# Side-chain changes in a minibinder against a Knr4/Smi1-like protein

The target was a Knr4/Smi1-like domain-containing protein from Actinomycetes.

Target sequence: MSEPTGLDALRRLMPPPKDGDTTVDWAALATSWGKPFPDDFRRFMEVYGAGAVQNYLSIGRPEPKVPLDQAPRDGMVIETANAEADWETEEKSPELEGTSPVLISWGVSATADMLCWDASNDDPAKWPVVVYHRNDCLWSRYDCGMVEFLVRNFRAEWPENPLGGEFLWDVSEVTFQAQG

Starting binder sequence: MKLSEEEKEEIVEEFEVIMYVLDELIEEIRENKKAVKEEKKKYEEEEKSDGGGDDPPTPPPPPPEPELKFLSAIINALMIFKNAIIFFMWSILS

Structure prediction before any mutation:
Amino acid sequence: MSEPTGLDALRRLMPPPKDGDTTVDWAALATSWGKPFPDDFRRFMEVYGAGAVQNYLSIGRPEPKVPLDQAPRDGMVIETANAEADWETEEKSPELEGTSPVLISWGVSATADMLCWDASNDDPAKWPVVVYHRNDCLWSRYDCGMVEFLVRNFRAEWPENPLGGEFLWDVSEVTFQAQG
Amino acid sequence: MKLSEEEKEEIVEEFEVIMYVLDELIEEIRENKKAVKEEKKKYEEEEKSDGGGDDPPTPPPPPPEPELKFLSAIINALMIFKNAIIFFMWSILS
Repeated sequence: MSEPTGLDALRRLMPPPKDGDTTVDWAALATSWGKPFPDDFRRFMEVYGAGAVQNYLSIGRPEPKVPLDQAPRDGMVIETANAEADWETEEKSPELEGTSPVLISWGVSATADMLCWDASNDDPAKWPVVVYHRNDCLWSRYDCGMVEFLVRNFRAEWPENPLGGEFLWDVSEVTFQAQG
Repeated sequence: MKLSEEEKEEIVEEFEVIMYVLDELIEEIRENKKAVKEEKKKYEEEEKSDGGGDDPPTPPPPPPEPELKFLSAIINALMIFKNAIIFFMWSILS
């Protein structure tokens, strides 16, 4: 409860790469997506850039929202479409029943768990994390931002591991590989 | 391992083809799963709404539950394979 869960805590658990900072035109991205992006994600991109956590979780590169036939096959646009498709057919935890989230993907695990925000609120600081648990075929909500989600996962602070693999669970030395 | 810019371009082109095929296949299986879920809903509604008396001699539809599990397993395997390819490409191109 008293432990910090922000970017400083993330940096202590997961050292940033030497040349990880990424210049992003956040105003242009916000225009294309119709949403401003959360501050913790923007700070994450300044410090780490896009890349992989423990060679297991890919963190999406900020990219403009374009039609699917023009989007990179490994980016936020295609993974958001994948999440929307699985939202249509898959089970929801009780806190999500009857809701209609505005999904935006920020990460995908090697076991194909999907990590998104629900971007329904006009204030991106209030966007919860919404996860599709591939092994359970179930959507759940985590009332926190992306950076807090990562820190708490490394500290094993959820009732159970949200992801199919254990590579990000109860770990104190986390590797990040930048992918530019 | 370092690749030339030409080698990287060729790998990216092959990656795009593979990812396009996987995405199309995943979408096709998702459409099949959606249809099976709709068939399951109809079967469950018909079973509960039988208040009429003598039914016609039509065979019951097969239960859809094993088909749903199979389609889910295929989608999961394809999504996992897709993400393995993404991580492999990042490994070669970095």

All structures and binding outcomes here were predicted by computation, not measured.

## Contacts from both binder helices

The first design made the change N83Y in the binder's second helix, where the asparagine had rested against target A110. It was predicted to stabilize the complex and became the running best. The tyrosine kept that contact, reached target V108 and A112, and hydrogen-bonded to target E79 and N82. Its greater length probably let it span nonpolar surface and polar partners that asparagine could not reach.

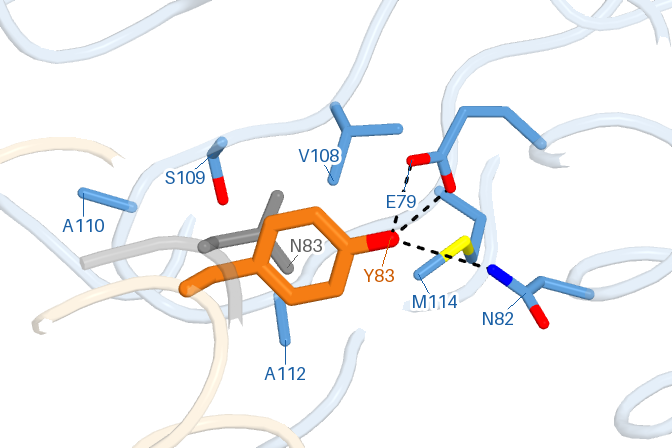
N83Y, with the old side chain in gray, the new one in orange, and target residues including E79, N82, V108 and A110 in blue. In every panel, a dashed line is a polar contact in that particular model; the text counts only contacts that most of the models share.

In R30H+N76E, the original R30 had touched target A85 and paired with D86 while lying near the like charge of target R134, to which binder N76 had hydrogen-bonded. The predicted complex was more stable, and both changes were carried forward. Binder H30 lay against target A85 and D86, and binder E76 against R134. Less repulsion around that arginine may explain the gain, although neither change was tested alone.

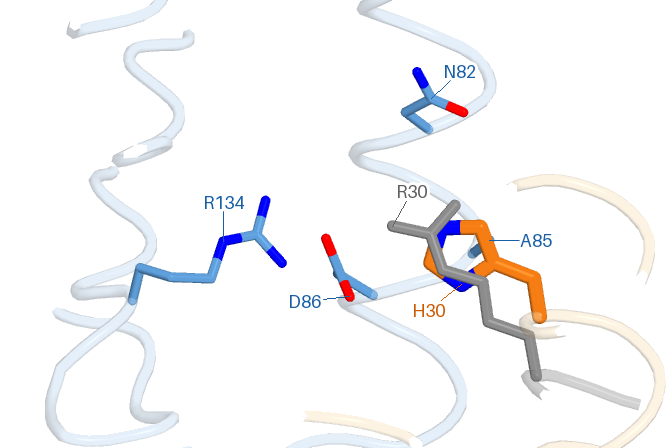
R30H beside target N82, A85, D86 and R134.

## The binder's C-terminus

F70G+S94N altered a phenylalanine with no consistent target contact and the terminal serine, which had hydrogen-bonded to target Q177. Predicted stability was about the same, so the running best stood. Binder G70 also lacked a regular partner, and N94 only grazed target Q177 and A178.

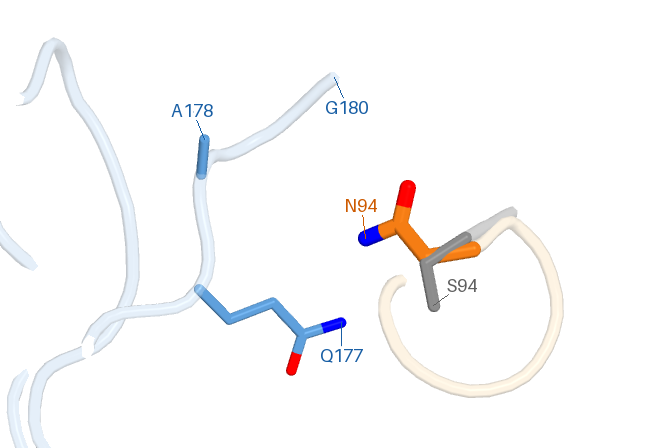
S94N near target Q177, A178 and G180.

S94N was then made alone, again replacing the partner of target Q177. It too left the predicted complex essentially unaffected. The asparagine made the same faint contacts, suggesting that the terminal hydrogen bond contributed little.

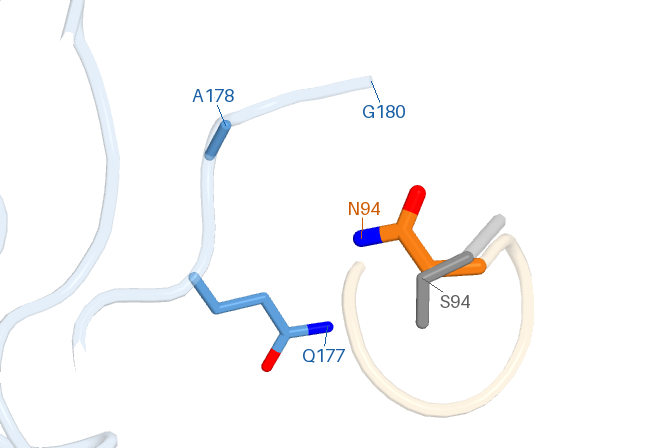
S94N as a single change, with target Q177, A178 and G180.

## The target's acidic side chains

K82N replaced a second-helix lysine that had formed a salt bridge with target E79 and a hydrogen bond to the backbone of target R73. This change was predicted to destabilize the complex and was not kept. The new asparagine only brushed R73, and was probably too short and too weakly attracted to E79 to replace the charged lysine.

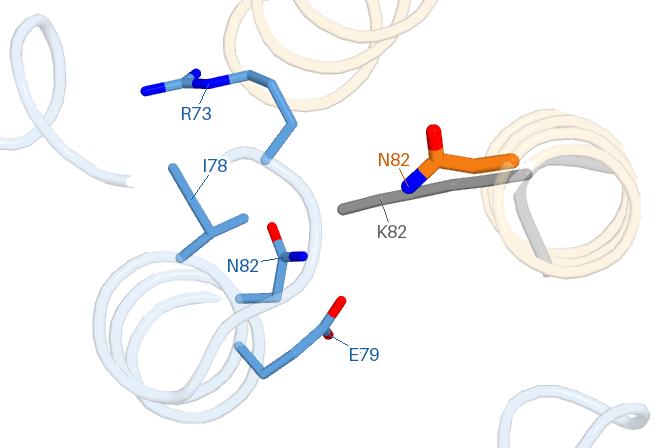
K82N among target R73, I78, E79 and N82.

The next design was K34N+I86R. In the first helix, K34 had formed a salt bridge with target E88, while in the second, I86 had leaned on target D74. A large destabilization was predicted, and the pair was dropped. Binder N34 scarcely reached the target, and nearby K33 lost its bonds to target D86 and T89. Binder R86 gained a salt bridge with target E79 and a hydrogen bond to the R73 backbone. The first-helix losses, or the cost of enclosing a bulky charge, may have outweighed these gains.

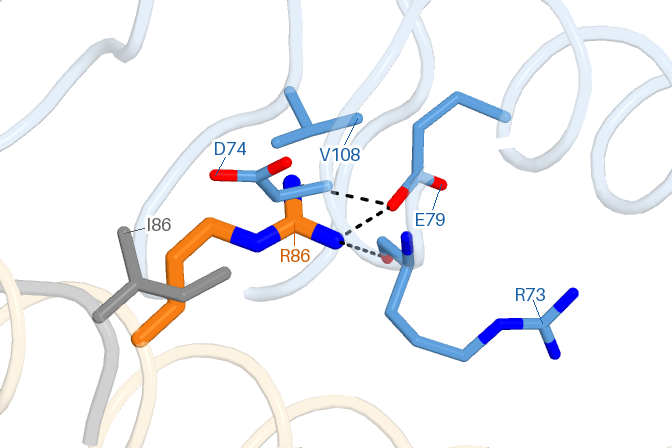
I86R with target R73, D74, E79 and V108.

K34R+K82H exchanged the lysines that had paired with target E88 and E79, respectively. The modelled complex was less stable than with the running best, so both lysines stayed. Binder R34 preserved the bridge to E88, whereas H82 only hydrogen-bonded to E79 and lost the target R73 backbone. Together with K82N, this pointed to a need for a long, positive side chain at binder position 82, though K34R may have contributed.

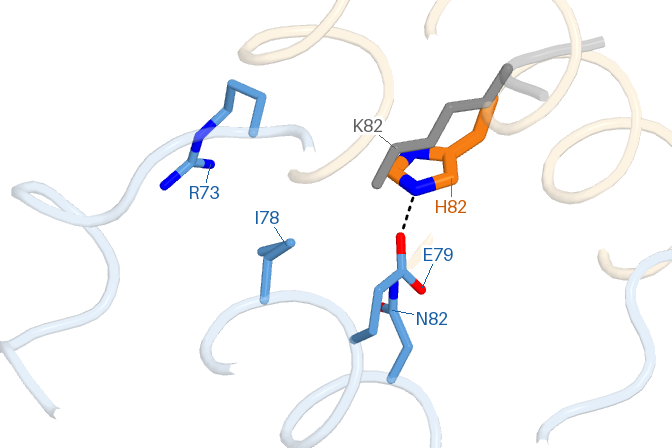
K82H facing target R73, I78, E79 and N82.

## The target's strands and adjoining loops

I80L changed a second-helix residue that sat against target T111. It made no appreciable difference to predicted stability and was not adopted. Leucine touched the same threonine, so the exact branching of this nonpolar side chain seemed unimportant.

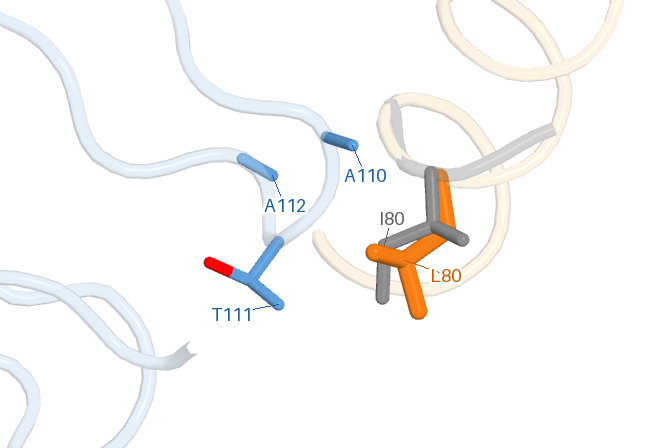
I80L next to target A110, T111 and A112.

F87S+W90T put small polar residues in place of two second-helix aromatics. Binder F87 had covered target A52, N55 through S58, and A110, while W90 had lain against target G51, A52, S58 and Q179. The design was predicted to destabilize the complex greatly and was discarded. The binder could no longer be placed reliably on the target, so no new contacts could be assigned. One or both rings probably anchored it on the target's strands.

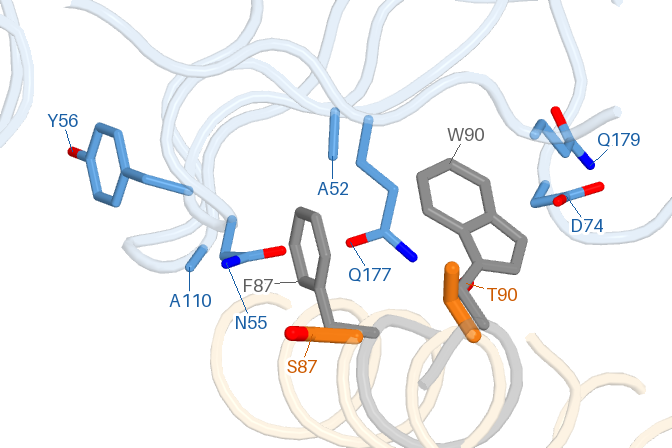
F87S+W90T laid onto the earlier design's pose, with target residues including A52, N55, Y56, A110 and Q179.

## The first helix and target R73

Before D23E+I26T, binder D23 had formed a salt bridge with target R73 and touched I78, while binder I26 had only skimmed target N82. The predicted effect was neutral, leaving the running best in place. Binder E23 still touched R73 and I78 and hydrogen-bonded to target N82, but it lost the salt bridge and approached the negative charge of target E79. These effects may have cancelled. Binder T26 remained marginal to the interface.

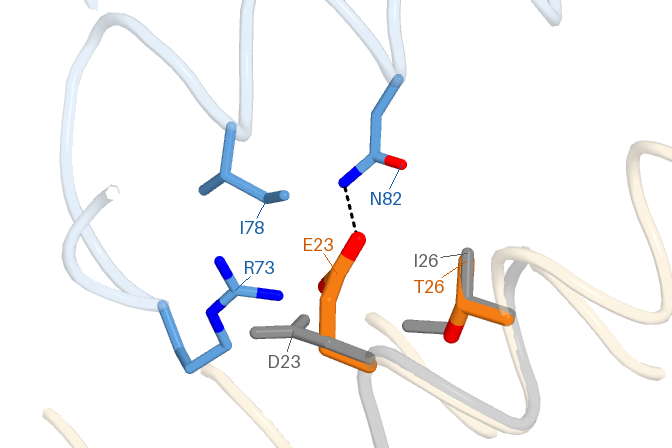
D23E+I26T opposite target R73, I78 and N82.

Y20F removed the hydroxyl from a binder ring that rested on target R73. Modelled stability hardly moved, and the tyrosine was retained. Phenylalanine made the same contact, implying that the hydroxyl was dispensable.

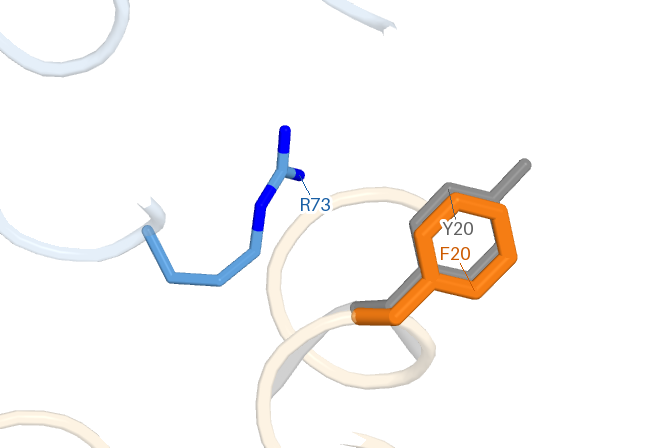
Y20F alongside target R73.

M19I placed a branched side chain where a flexible methionine had also met target R73. This was predicted neither to stabilize nor to destabilize the complex, and it was not carried forward. Isoleucine still reached the arginine, which apparently accepted either nonpolar shape.

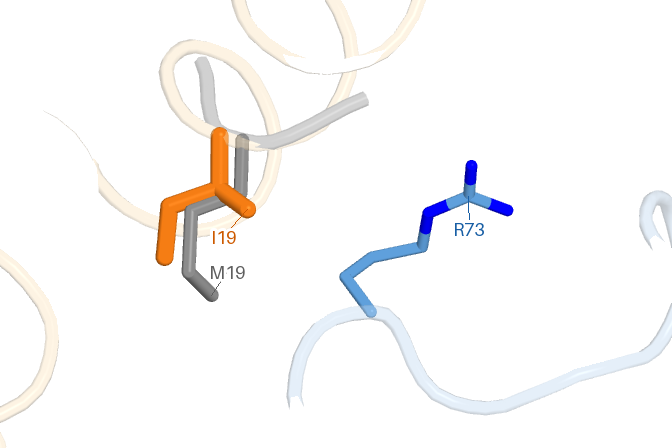
M19I beside target R73.

## The middle of the second helix

In I75W+Y83T, the original I75 had made only glancing contact with target R134, while Y83, in the running best, had touched target S58, E79 and V108 and hydrogen-bonded to E79. The prediction was a strongly destabilized complex, and neither change was kept. The binder adopted a different pose, with W75 against target T111, R134 and N135, and T83 hydrogen-bonded to the backbone of target A110. Lost reach at position 83, added bulk at 75, or both could have caused the shift.

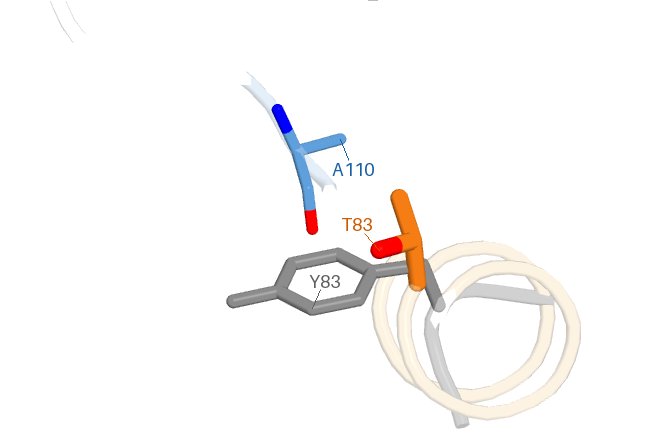
Y83T near target A110, with the old binder laid onto the new pose.

M79L altered a methionine lying against target A112 and M114. The design roughly matched the running best in predicted stability and did not replace it. Leucine retained only the A112 contact, which suggested that reaching M114 was not essential.

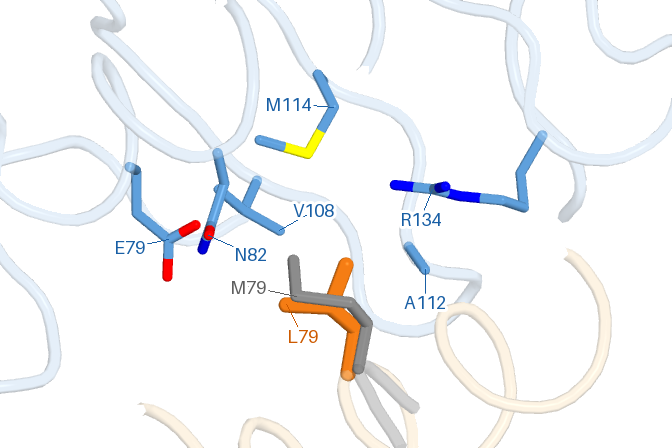
M79L amid target residues including V108, A112, M114 and R134.

E76W put a large aromatic residue where glutamate had adjoined target R134. No clear shift in stability was predicted, and the glutamate stayed. Tryptophan also lay against R134, so a negative charge did not appear necessary at this binder position.

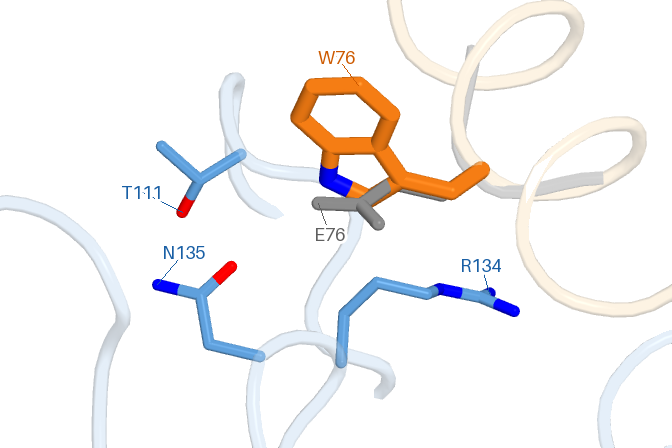
E76W with target T111, R134 and N135.

I86M replaced the isoleucine next to target D74. The computed complex was about as stable as before, and the change was set aside. Methionine held the D74 contact, consistent with room for either nonpolar residue. Binder K33 lost its bridge to target D86 here too, so that loss alone was unlikely to explain the result of K34N+I86R.

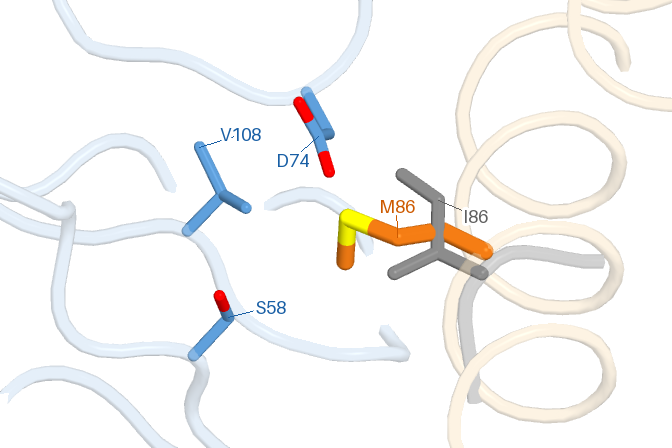
I86M near target S58, D74 and V108.

Y83Q substituted a flexible amide for the ring that met target S58, E79 and V108. Predicted stability was little altered, and tyrosine remained in the running best. Glutamine touched target V108 and A110 and hydrogen-bonded to S58 and the V108 backbone. Both tyrosine and glutamine reached V108, unlike the starting asparagine, so length and a polar tip probably mattered more than aromaticity.

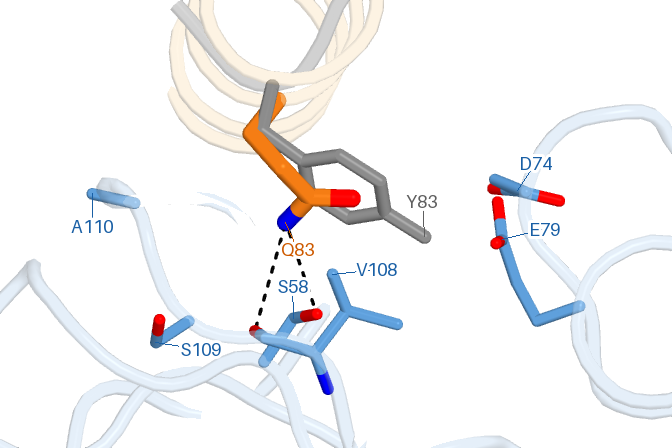
Y83Q among target residues including S58, E79, V108 and A110.

## The interface as a whole

The best design overall was N83Y+R30H+N76E. It was predicted to form a much more stable complex than the starting binder, and its interface was modelled with confidence.

Final binder sequence: MKLSEEEKEEIVEEFEVIMYVLDELIEEIHENKKAVKEEKKKYEEEEKSDGGGDDPPTPPPPPPEPELKFLSAIIEALMIFKYAIIFFMWSILS

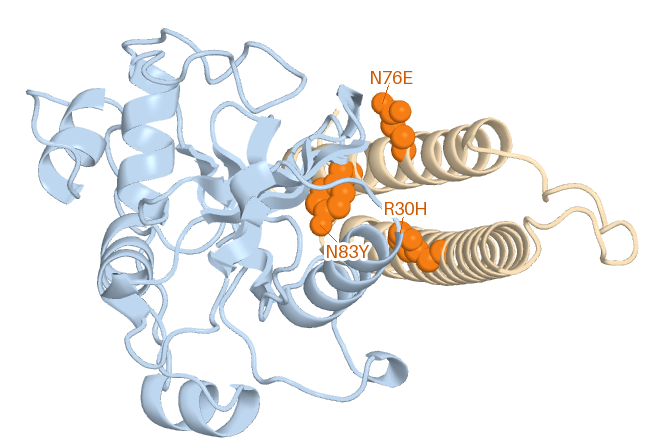
The final complex, with the target in pale blue, the binder in pale orange, and side chains that differ from the start as orange spheres.

The predictions favored a second helix with large aromatics at binder positions 87 and 90 over the target's strands, a long side chain with a polar tip at 83, and lysine at 82 to pair with target E79. Medium-sized nonpolar residues suited binder positions 79, 80 and 86. Near target R134, histidine at binder position 30 with glutamate or tryptophan at 76 was preferred to the starting combination. The favored first helix also kept M19, Y20 and D23 around target R73, where similar residues were tolerated, and lysines at 33, 34 and 37 along the acidic stretch from target D86 to E90.

The predictions disfavored replacing both F87 and W90 with small polar residues, and shortening and neutralizing binder K82. They also argued against K34N+I86R, K34R+K82H and I75W+Y83T, although the individual changes in those pairs were not separated.